Reshaping a nanobody against tail tubular protein A

The target is tail tubular protein A from Negativicutes, or possibly one domain of it: MLGTLSELDAINIILSSVGNDLVNSLDDEVDVDIANAKNILELTSRNIQRKGWDFNTYRYTMYPDVYTKKILWDNRIIKFSSEDGNTYAKRGNYLYNMSNQTDEYDREVVLTAIMALDFEDLPDCFKSYIAARAAIDFQSRYFGDQQVSQDLQYNMQEAYQDIVQYDMDMGNYNMLNLTNVSSVLERS

The starting binder is a nanobody of 122 residues: QVQLVESGGGSAQPGGSLRLSCAVSGSLLMANSLGWFRQAPGKQRELVARIKVQNGSINYADSVKGRFTISRDNGWNTVYLQSNSLKPEDSAVYYCNVKKHQPVRRGEEDYWGQGTQVTVSS

Folding the sequences together gives this model.
């Protein structure tokens, strides 16, 4: 029994969805199926994380450089809101204060941020769901939409229930704090 | 989790130097800062120096500026405090610290070593 799902394990789940041989390493960058599986895994991971879950939502503190006074942007940030009432945006590689129209700071800025974690750092239930979802997408592209395995669909649905339950358990501990999180891209 | 083990403490004469080391093991996922604090008898624990992970910036307590230098290796496996021009008031237990960014939940994630004694005699 695997303790945690590795990226290699996830790629092999994806490859096996179309009957390809399992691989022992990801070093073959010229293998089209490995490259496609990696791409689908990465896109699926980011898309699922983008919804914002308790495990990837942080009070993230950003610090100005002592000399330039600018705050370097962190590309792991998917969505964010401020705690200080100012509106911020990414401008170039730096945090820009829209409210004060400046990119210079004399103190830290705290954001409530949805962070993109590397696959290896995700909770195991999210790794399983992301791999299952990516496998379905891979199989659909390989064989066409009508050929998706009933077993893959069932496994994906079971994994989805697990991540919803995981997040609900964490959300019960954070229910009072959820209303202060805002999305730059996702709020309707 | 994060485990921290300090070393390099001991006795020094005024004006002397000590190099403290902190071996860091475990996950530094979402680490905010790594640094050193100290606590003298009868006083509260105070910051000595810290490095912010995001941009590498360093903060020093006013009492040690120009005399102490914090550094680390490329992998964050070891954090150092070079303590020069030591004074009797630098005598304290020195603690290594890792602070992680806080999940939206209200748990603090500060990690501390066991501490190492620095004694500067006159």
């Amino acid at each position: 029994m695997l303790g945690t799902l590795s990226e290699l394990d996830a790629i092999n789940i994806i490859l096996s969805s179309v009957g390809n041989d399992l691989v022992n390493s990801l070093d073959d960058e010229v293998d089209v199926d490995i490259a496609n599986a990696k791409n689908i895994l990465e896109l699926t991971s980011r898309n699922i994380q983008r919804k914002g879950w308790d495990f990837n939502t942080y009070r993230y503190t950003m610090y100005p450089d002592v000399y330039t006074k600018k705050i370097l942007w962190d590309n792991r940030i998917i969505k964010f809101s401020s705690e200080d009432g100012n509106t911020y945006a990414k401008r170039g590689n730096y945090l820009y204060n829209m409210s004060n129209q400046t990119d210079e700071y004399d103190r830290e800025v705290v954001l409530t941020a949805i962070m993109a974690l590397d696959f290896e750092d995700l909770p195991d239930c999210f790794k399983s769901y992301i791999a299952a979802r990516a496998a379905i997408d891979f199989q659909s592209r390989y064989f066409g939409d009508q050929q998706v395995s009933q077993d893959l669909q069932y496994n994906m649905q079971e994994a989805y229930q697990d991540i919803v339950q995981y997040d609900m358990d964490m959300g019960n501990y954070n229910m009072l704090n959820l209303t202060n999180v805002s999305s730059v891209l996702e709020r309707s | 989790q994060v485990q921290l083990v300090e070393s390099g403490g001991g006795s020094a004469q005024p004006g002397g130097s000590l190099r403290l080391s902190c071996a860091v093991s475990g996950s530094l996922l979402m680490a905010n800062s790594l640094g050193w604090f100290r606590q003298a008898p009868g006083k509260q624990r105070e910051l000595v120096a810290r490095i912010k992970v995001q941009n590498g910036s360093i903060n020093y307590a006013d009492s040690v500026k120009g005399r102490f230098t914090i550094s680390r290796d490329n992998g964050w496996n070891t954090v150092y405090l070079q303590s020069n021009s030591l004074k009797p008031e630098d005598s304290a237990v020195y603690y290594c610290n890792v602070k992680k960014h806080q999940p939206v939940r209200r748990g603090e994630e500060d990690y501390w070593g066991q501490g190492t004694q620095v004694t500067v005699s006159s």

The site centers on a target strand running from Thr57 to Met62 and the loops at either end, which carry Asp54 and Tyr63. At the start, the binder's CDR3 lies along this strand, CDR2 sits by Tyr63, and Met30 in CDR1 rests against target Tyr58, Tyr60 and Met115.

All structures and binding changes here come from computation, and none is an experimental observation. Each variant is built on and compared with the template, the best design so far. Numbering is sequential along each chain and follows no antibody scheme. Substitutions are always in the binder, and the partners they contact belong to the target.

1. Q: Lys52 in CDR2 rests against target Tyr63, while Val104 in CDR3 pairs backbones with Thr57 and touches Thr57 and Tyr58. Say we engineer in K52Y and V104I. Is the prediction a gain, a loss or no real change in binding? A: A gain, and both join the template. Tyr52 still meets Tyr63, and Ile104 keeps the backbone bond while trading Tyr58 for Thr112. An aromatic partner may suit Tyr63, and isoleucine, like valine, favors a strand shape, but their contributions cannot be separated.

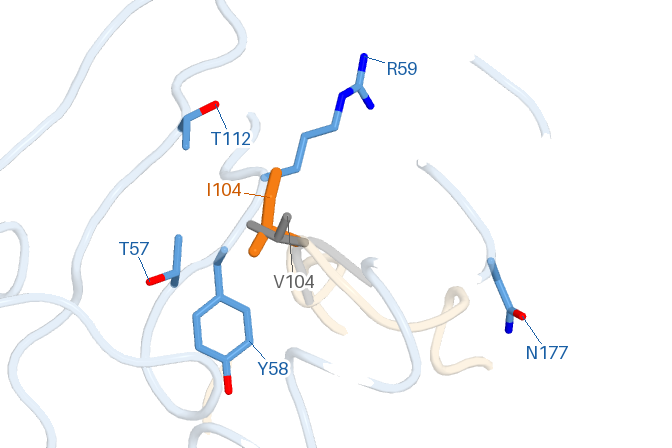
V104I near target Thr57, Tyr58 and Thr112, with the old side chain gray, the new one orange and target residues blue. The close-ups each come from a single predicted structure, whose polar contacts are dashed; only those that persist from model to model count as bonds in the text.

2. Q: Gln54 in CDR2 contacts target Met62 and the Leu72 backbone. In CDR3, Gln102 pairs backbones with Arg59, Pro103 leans on Tyr58, and Arg105 meets Asp54 and Asn174. Do Q54N, Q102E, P103N and R105H weaken or strengthen the predicted grip? A: They strengthen it, and all four are kept. Glu102 adds a salt bridge to Arg59, and Asn103 hydrogen-bonds to the backbone of target Asp54, Phe55 and Thr57, which proline cannot do. His105 lies against Asp54 and Met170, while binder Asn54 only grazes the target. Nearby, binder Ile104 returns to Tyr58, and binder Arg106 swaps a salt bridge with Asp54 for a hydrogen bond to Tyr58. The new polar links are plausible causes, though none is tested alone here.

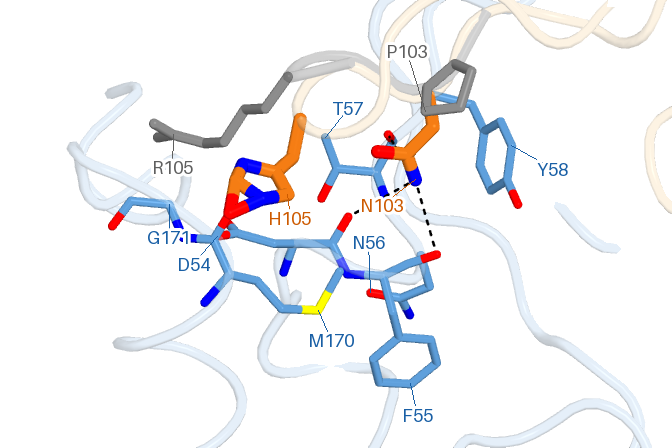
R105H and P103N beside target Asp54, Phe55, Thr57, Tyr58 and Met170.

3. Q: Asn32 in CDR1 hydrogen-bonds to target Tyr63. Suppose someone swaps in N32E. Is that a predicted upgrade for binding? A: Yes, an upgrade, and it enters the template. Glu32 keeps the hydrogen bond and also lies against the tyrosine. Its extra length probably brings closer contact, and a carboxylate is a good acceptor for a tyrosine hydroxyl.

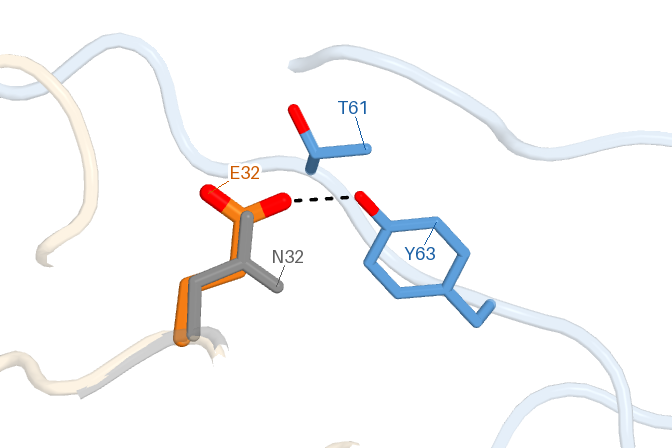
N32E with target Thr61 and Tyr63.

4. Q: Val53 in CDR2 has no lasting contact with the target. Relative to the template, is V53S expected to raise or lower binding? A: Neither, and the template keeps valine. Ser53 makes no lasting contact either, so the interface probably takes little notice of the swap.

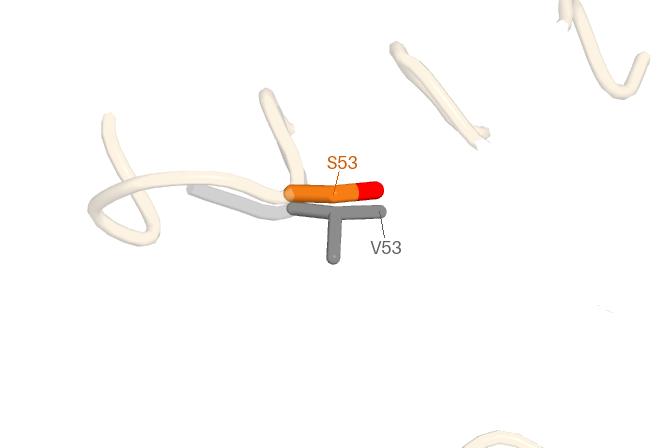
V53S, with no target residue near enough to draw.

5. Q: Tyr52 sits against target Tyr63, and Arg106 in CDR3 hydrogen-bonds to Tyr58. Do Y52Q and R106G weaken or strengthen modelled binding? A: They weaken it, and both are dropped. Gln52 still reaches Tyr63, but Gly106 loses the bond to Tyr58 and merely brushes Asn174. Binder Asn54 and Glu102 also lose packing against Tyr63 and Arg59, respectively. The missing ring, the missing arginine side chain or a looser CDR3 could each be responsible.

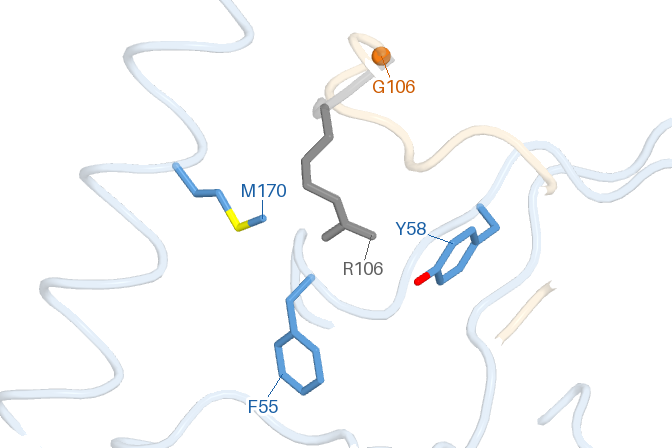
R106G near target Phe55, Tyr58 and Met170.

6. Q: Asn103 bonds to the backbone of target Asp54, Phe55 and Thr57, and Arg106 bonds to Tyr58. Do N103D and R106V reduce the binder's predicted affinity? A: Yes, by a large margin, so the template stands. Asp103 still touches Tyr58 but loses all those backbone bonds, and Val106 finds no steady partner. Aspartate resembles asparagine in shape, yet it cannot donate hydrogen bonds to backbone carbonyls, and it brings negative charge near target Asp54. That likely matters, although the valine may share the blame.

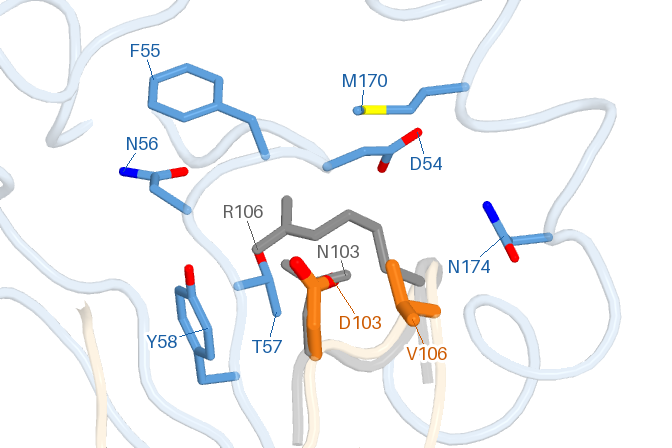
N103D and R106V with target Asp54, Phe55, Thr57, Tyr58 and Met170.

7. Q: Leu29 in CDR1 touches target Leu117 and Asp121, and Tyr52 touches Tyr63. In CDR3, His101 contacts Tyr60 and Thr61, and His105 hydrogen-bonds to Asp54. Say we introduce L29F, Y52L, H101Q and H105R. Does predicted binding gain, lose or hold? A: It holds, and none is adopted. Phe29 meets Tyr58, Arg76 and Leu117, while Leu52 stays on Tyr63. Gln101 reproduces the histidine's contacts, including a bond to the Thr61 backbone, and Arg105 forms a salt bridge with Asp54. Each replacement seems able to do a similar job, though gains and losses could be cancelling.

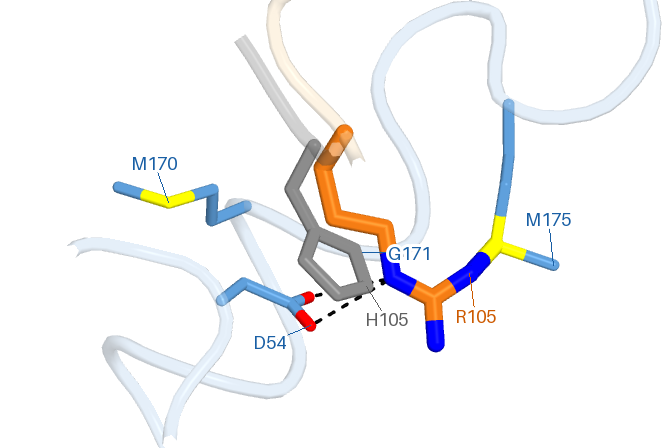
H105R near target Asp54, Met170 and Gly171, with the old binder laid onto the new pose.

8. Q: Ile58 in the binder's CDR2 has no steady partner on the target. Does I58P loosen or tighten the modelled grip? A: It tightens it, and Pro58 joins the template. The proline has no steady partner either, so contacts do not explain the result. Its ring restricts the backbone and might hold CDR2 in a useful shape, but that is conjecture.

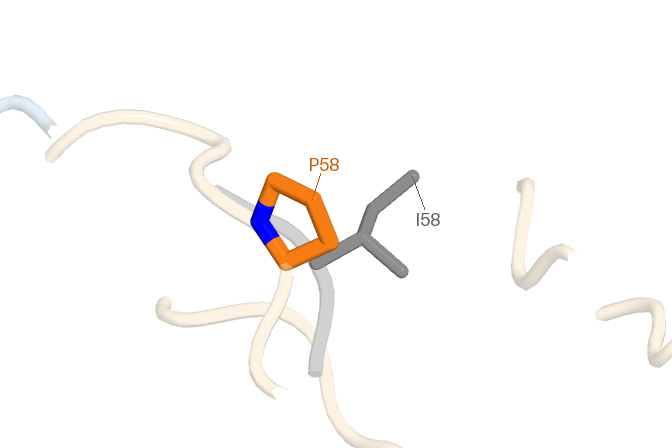
I58P, with no target residue within drawing range.

9. Q: Asn103 rests on target Tyr58 and bonds to the backbone of Asp54, Phe55 and Thr57. Suppose we make N103V alone. Is that an upgrade for predicted binding? A: No, a downgrade, so asparagine stays. Val103 retains the Tyr58 contact but has no polar group for the backbone bonds. Binder Arg106 also shifts from Tyr58 to Asp54. Together with variant 6, this suggests that the position needs an amide's hydrogen bonding as well as its bulk.

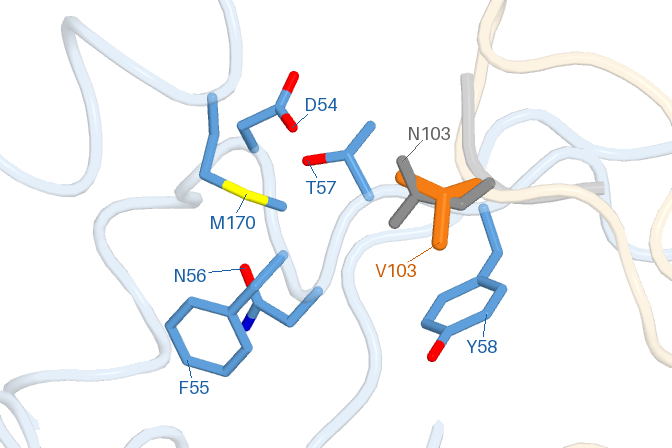
N103V with target Asp54, Phe55, Thr57 and Tyr58.

10. Q: In this template, binder Asn54 lies against target Tyr63 and bonds to its backbone. Is N54S expected to raise or lower binding? A: Neither, so the template is unchanged. Ser54 gives up both contacts and only skims Leu72. The asparagine's contacts apparently add little, a reminder that hydrogen bonds differ in value.

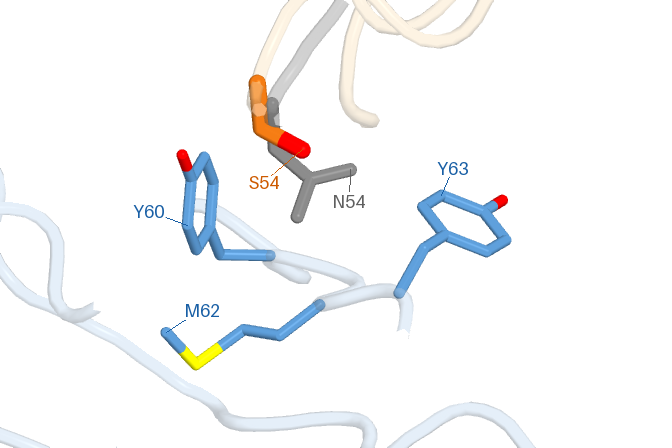
N54S near target Tyr60, Met62 and Tyr63.

11. Q: Leu29 touches target Leu117 and Asp121, and Tyr52 touches Tyr63. Ile104 lies along Thr57, Tyr58 and Arg59, and Arg106 contacts Tyr58 and Met170. Do L29F, Y52D, I104Y and R106N weaken or strengthen computed binding? A: They weaken it, and all are discarded. Phe29 reaches Arg76 and Leu117, but Asp52 hardly meets Tyr63 and Asn106 has no steady contact. Tyr104 keeps the backbone bond to Thr57 while leaving Tyr58 and Arg59 for Asp54. Binder Asn54 and Asn55 lose backbone bonds to Tyr63 and Pro64, respectively. Thinner coverage of the two target tyrosines is a plausible cause, though no single substitution is isolated.

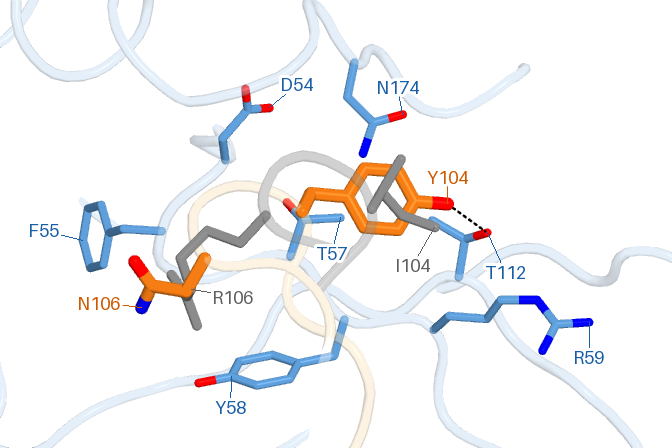
I104Y and R106N with target Asp54, Thr57, Tyr58 and Arg59.

12. Q: Arg106 hydrogen-bonds to target Tyr58 and leans on Met170. Does R106K reduce predicted affinity? A: No, it leaves it about as is, and arginine remains. Lys106 loses the hydrogen bond but still lies against Met170. The bond thus looks dispensable, and the side chain's hydrocarbon stretch may be the more useful part.

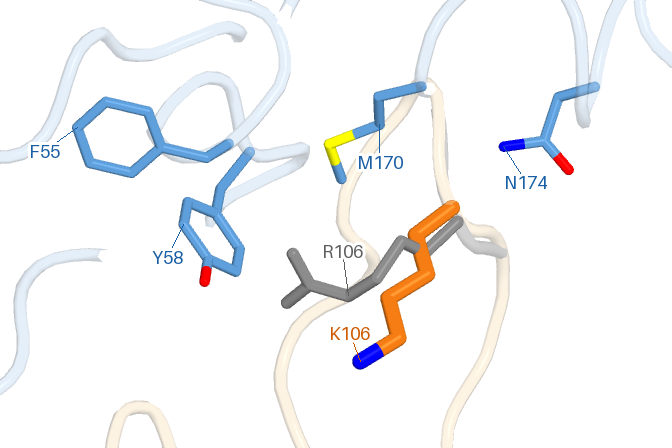
R106K near target Tyr58, Met170 and Asn174.

13. Q: Leu29 touches target Leu117 and Asp121. In CDR2, Tyr52 meets Tyr63, Asn55 bonds to the backbone of Tyr63 and Pro64, and Ser57 grazes Pro64, Asp65 and Val66. Say we make L29A, Y52W, N55D and S57A. Is the forecast a gain, a loss or no change in binding? A: A loss, and none carries forward. Trp52 stays on Tyr63, but Ala29 loses Leu117 and Ala57 has no lasting contact. Asp55 forfeits the backbone bonds and sits close to target Asp65. Repulsion between these like charges is a reasonable suspect, though the other substitutions may contribute.

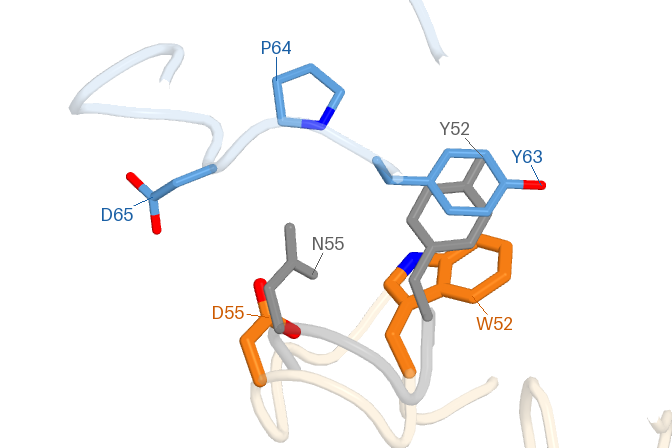
N55D and Y52W beside target Tyr63, Pro64 and Asp65.

14. Q: His105 hydrogen-bonds to target Asp54 and also contacts Asn174. Does H105N weaken or strengthen the predicted hold? A: Neither, so histidine stays. Asn105 keeps the bond and packing with Asp54 while letting go of Asn174. A polar partner for Asp54 seems sufficient here, which also fits the arginine in variant 7.

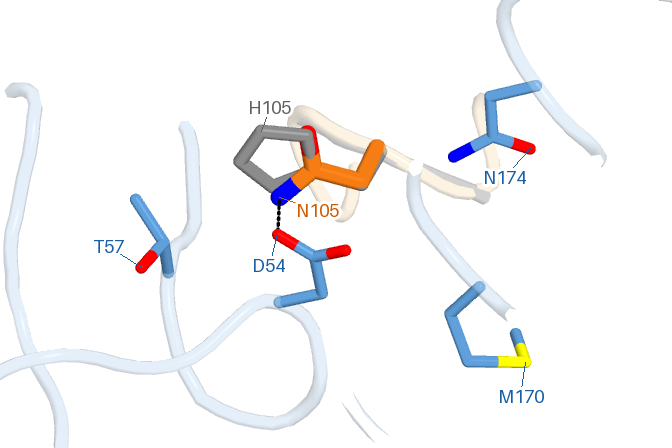
H105N with target Asp54, Met170 and Asn174.

15. Q: Glu32 and Tyr52 both engage target Tyr63, His101 contacts Tyr60 and Thr61, and Ile104 lies along Thr57, Tyr58 and Arg59. Suppose someone swaps in E32F, Y52M, H101D and I104D. Is that a predicted upgrade? A: No, a large downgrade, and the template stands. The variant cannot be placed on the target with confidence, so its contacts are unknown. Phenylalanine cannot replace the glutamate's hydrogen bond, and two aspartates put charge where side chains had packed along the strand. Either change might unsettle the interface.

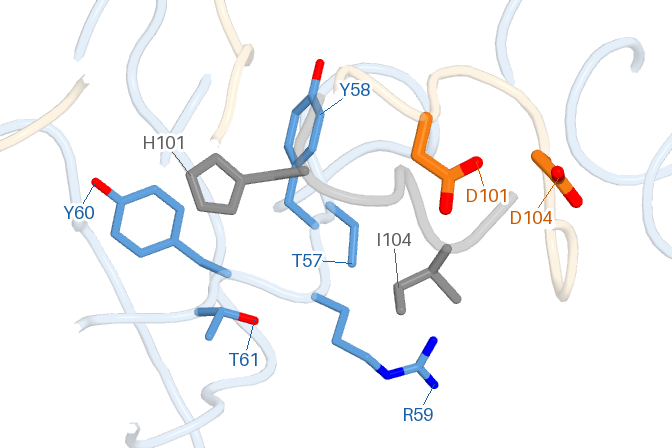
I104D and H101D along target Thr57 to Thr61, with the variant laid onto the earlier design's pose.

16. Q: His105 contacts target Asp54 and Asn174, and Arg106 contacts Tyr58 and Met170. Are H105N and R106L expected to raise or lower binding? A: Neither, and the template is retained. Asn105 again bonds to Asp54, and Leu106 rests on Met170, while binder Asn103 loses its bond to the Thr57 backbone. Since H105N alone is about neutral, position 106 appears to need no positive charge, provided it reaches the methionine.

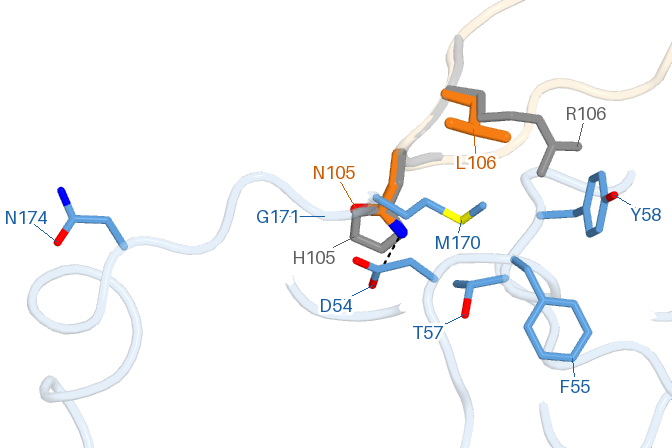
H105N and R106L near target Asp54, Tyr58, Met170 and Asn174.

The best design is the template from variant 8, carrying N32E, K52Y, Q54N, I58P, Q102E, P103N, V104I and R105H. It has a confidently modelled interface and is predicted to bind far better than the starting nanobody.

Its sequence is: QVQLVESGGGSAQPGGSLRLSCAVSGSLLMAESLGWFRQAPGKQRELVARIYVNNGSPNYADSVKGRFTISRDNGWNTVYLQSNSLKPEDSAVYYCNVKKHENIHRGEEDYWGQGTQVTVSS

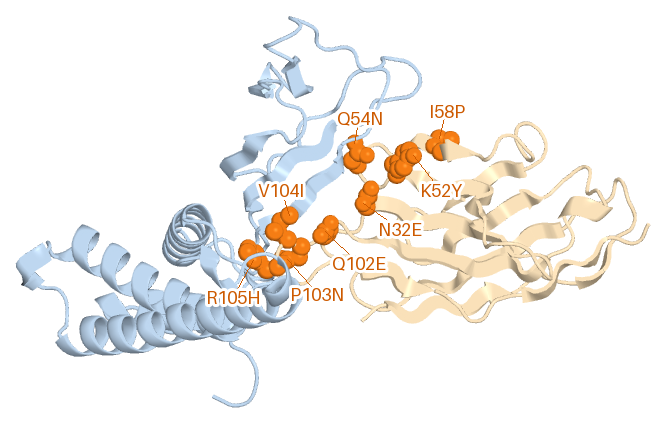
The whole final complex, with the target pale blue, the binder pale orange and side chains that differ from the start as orange spheres.

So what does this target want? The predictions favor a CDR3 that runs along the exposed strand, bonding to the backbone of target Thr57, Arg59 and Thr61. The best-supported choice is asparagine at binder position 103, where its amide can reach the target backbone. Around it, the favored design has histidine at 101 (glutamine appears tolerated), glutamate at 102 facing target Arg59, and isoleucine at 104. Position 105 accepts several hydrogen-bond donors for target Asp54, and 106 takes arginine, lysine or leucine against target Met170.

At the other end, the predictions favor surrounding target Tyr63 with glutamate at binder position 32, a substantial hydrophobic side chain such as tyrosine at 52, and asparagine at 55 for the neighboring backbone. Binder Leu29 and Met30 cover the patch around target Leu117, although Met30 is never varied. Proline at binder position 58 helps without steady contact.

The predictions disfavor valine at binder position 103. With less certainty, because these changes come in groups, they also argue against short side chains at 106 and against aspartate at 52, 55, 101, 103 or 104, particularly where it replaces an asparagine that bonds to the backbone beside an acidic target residue.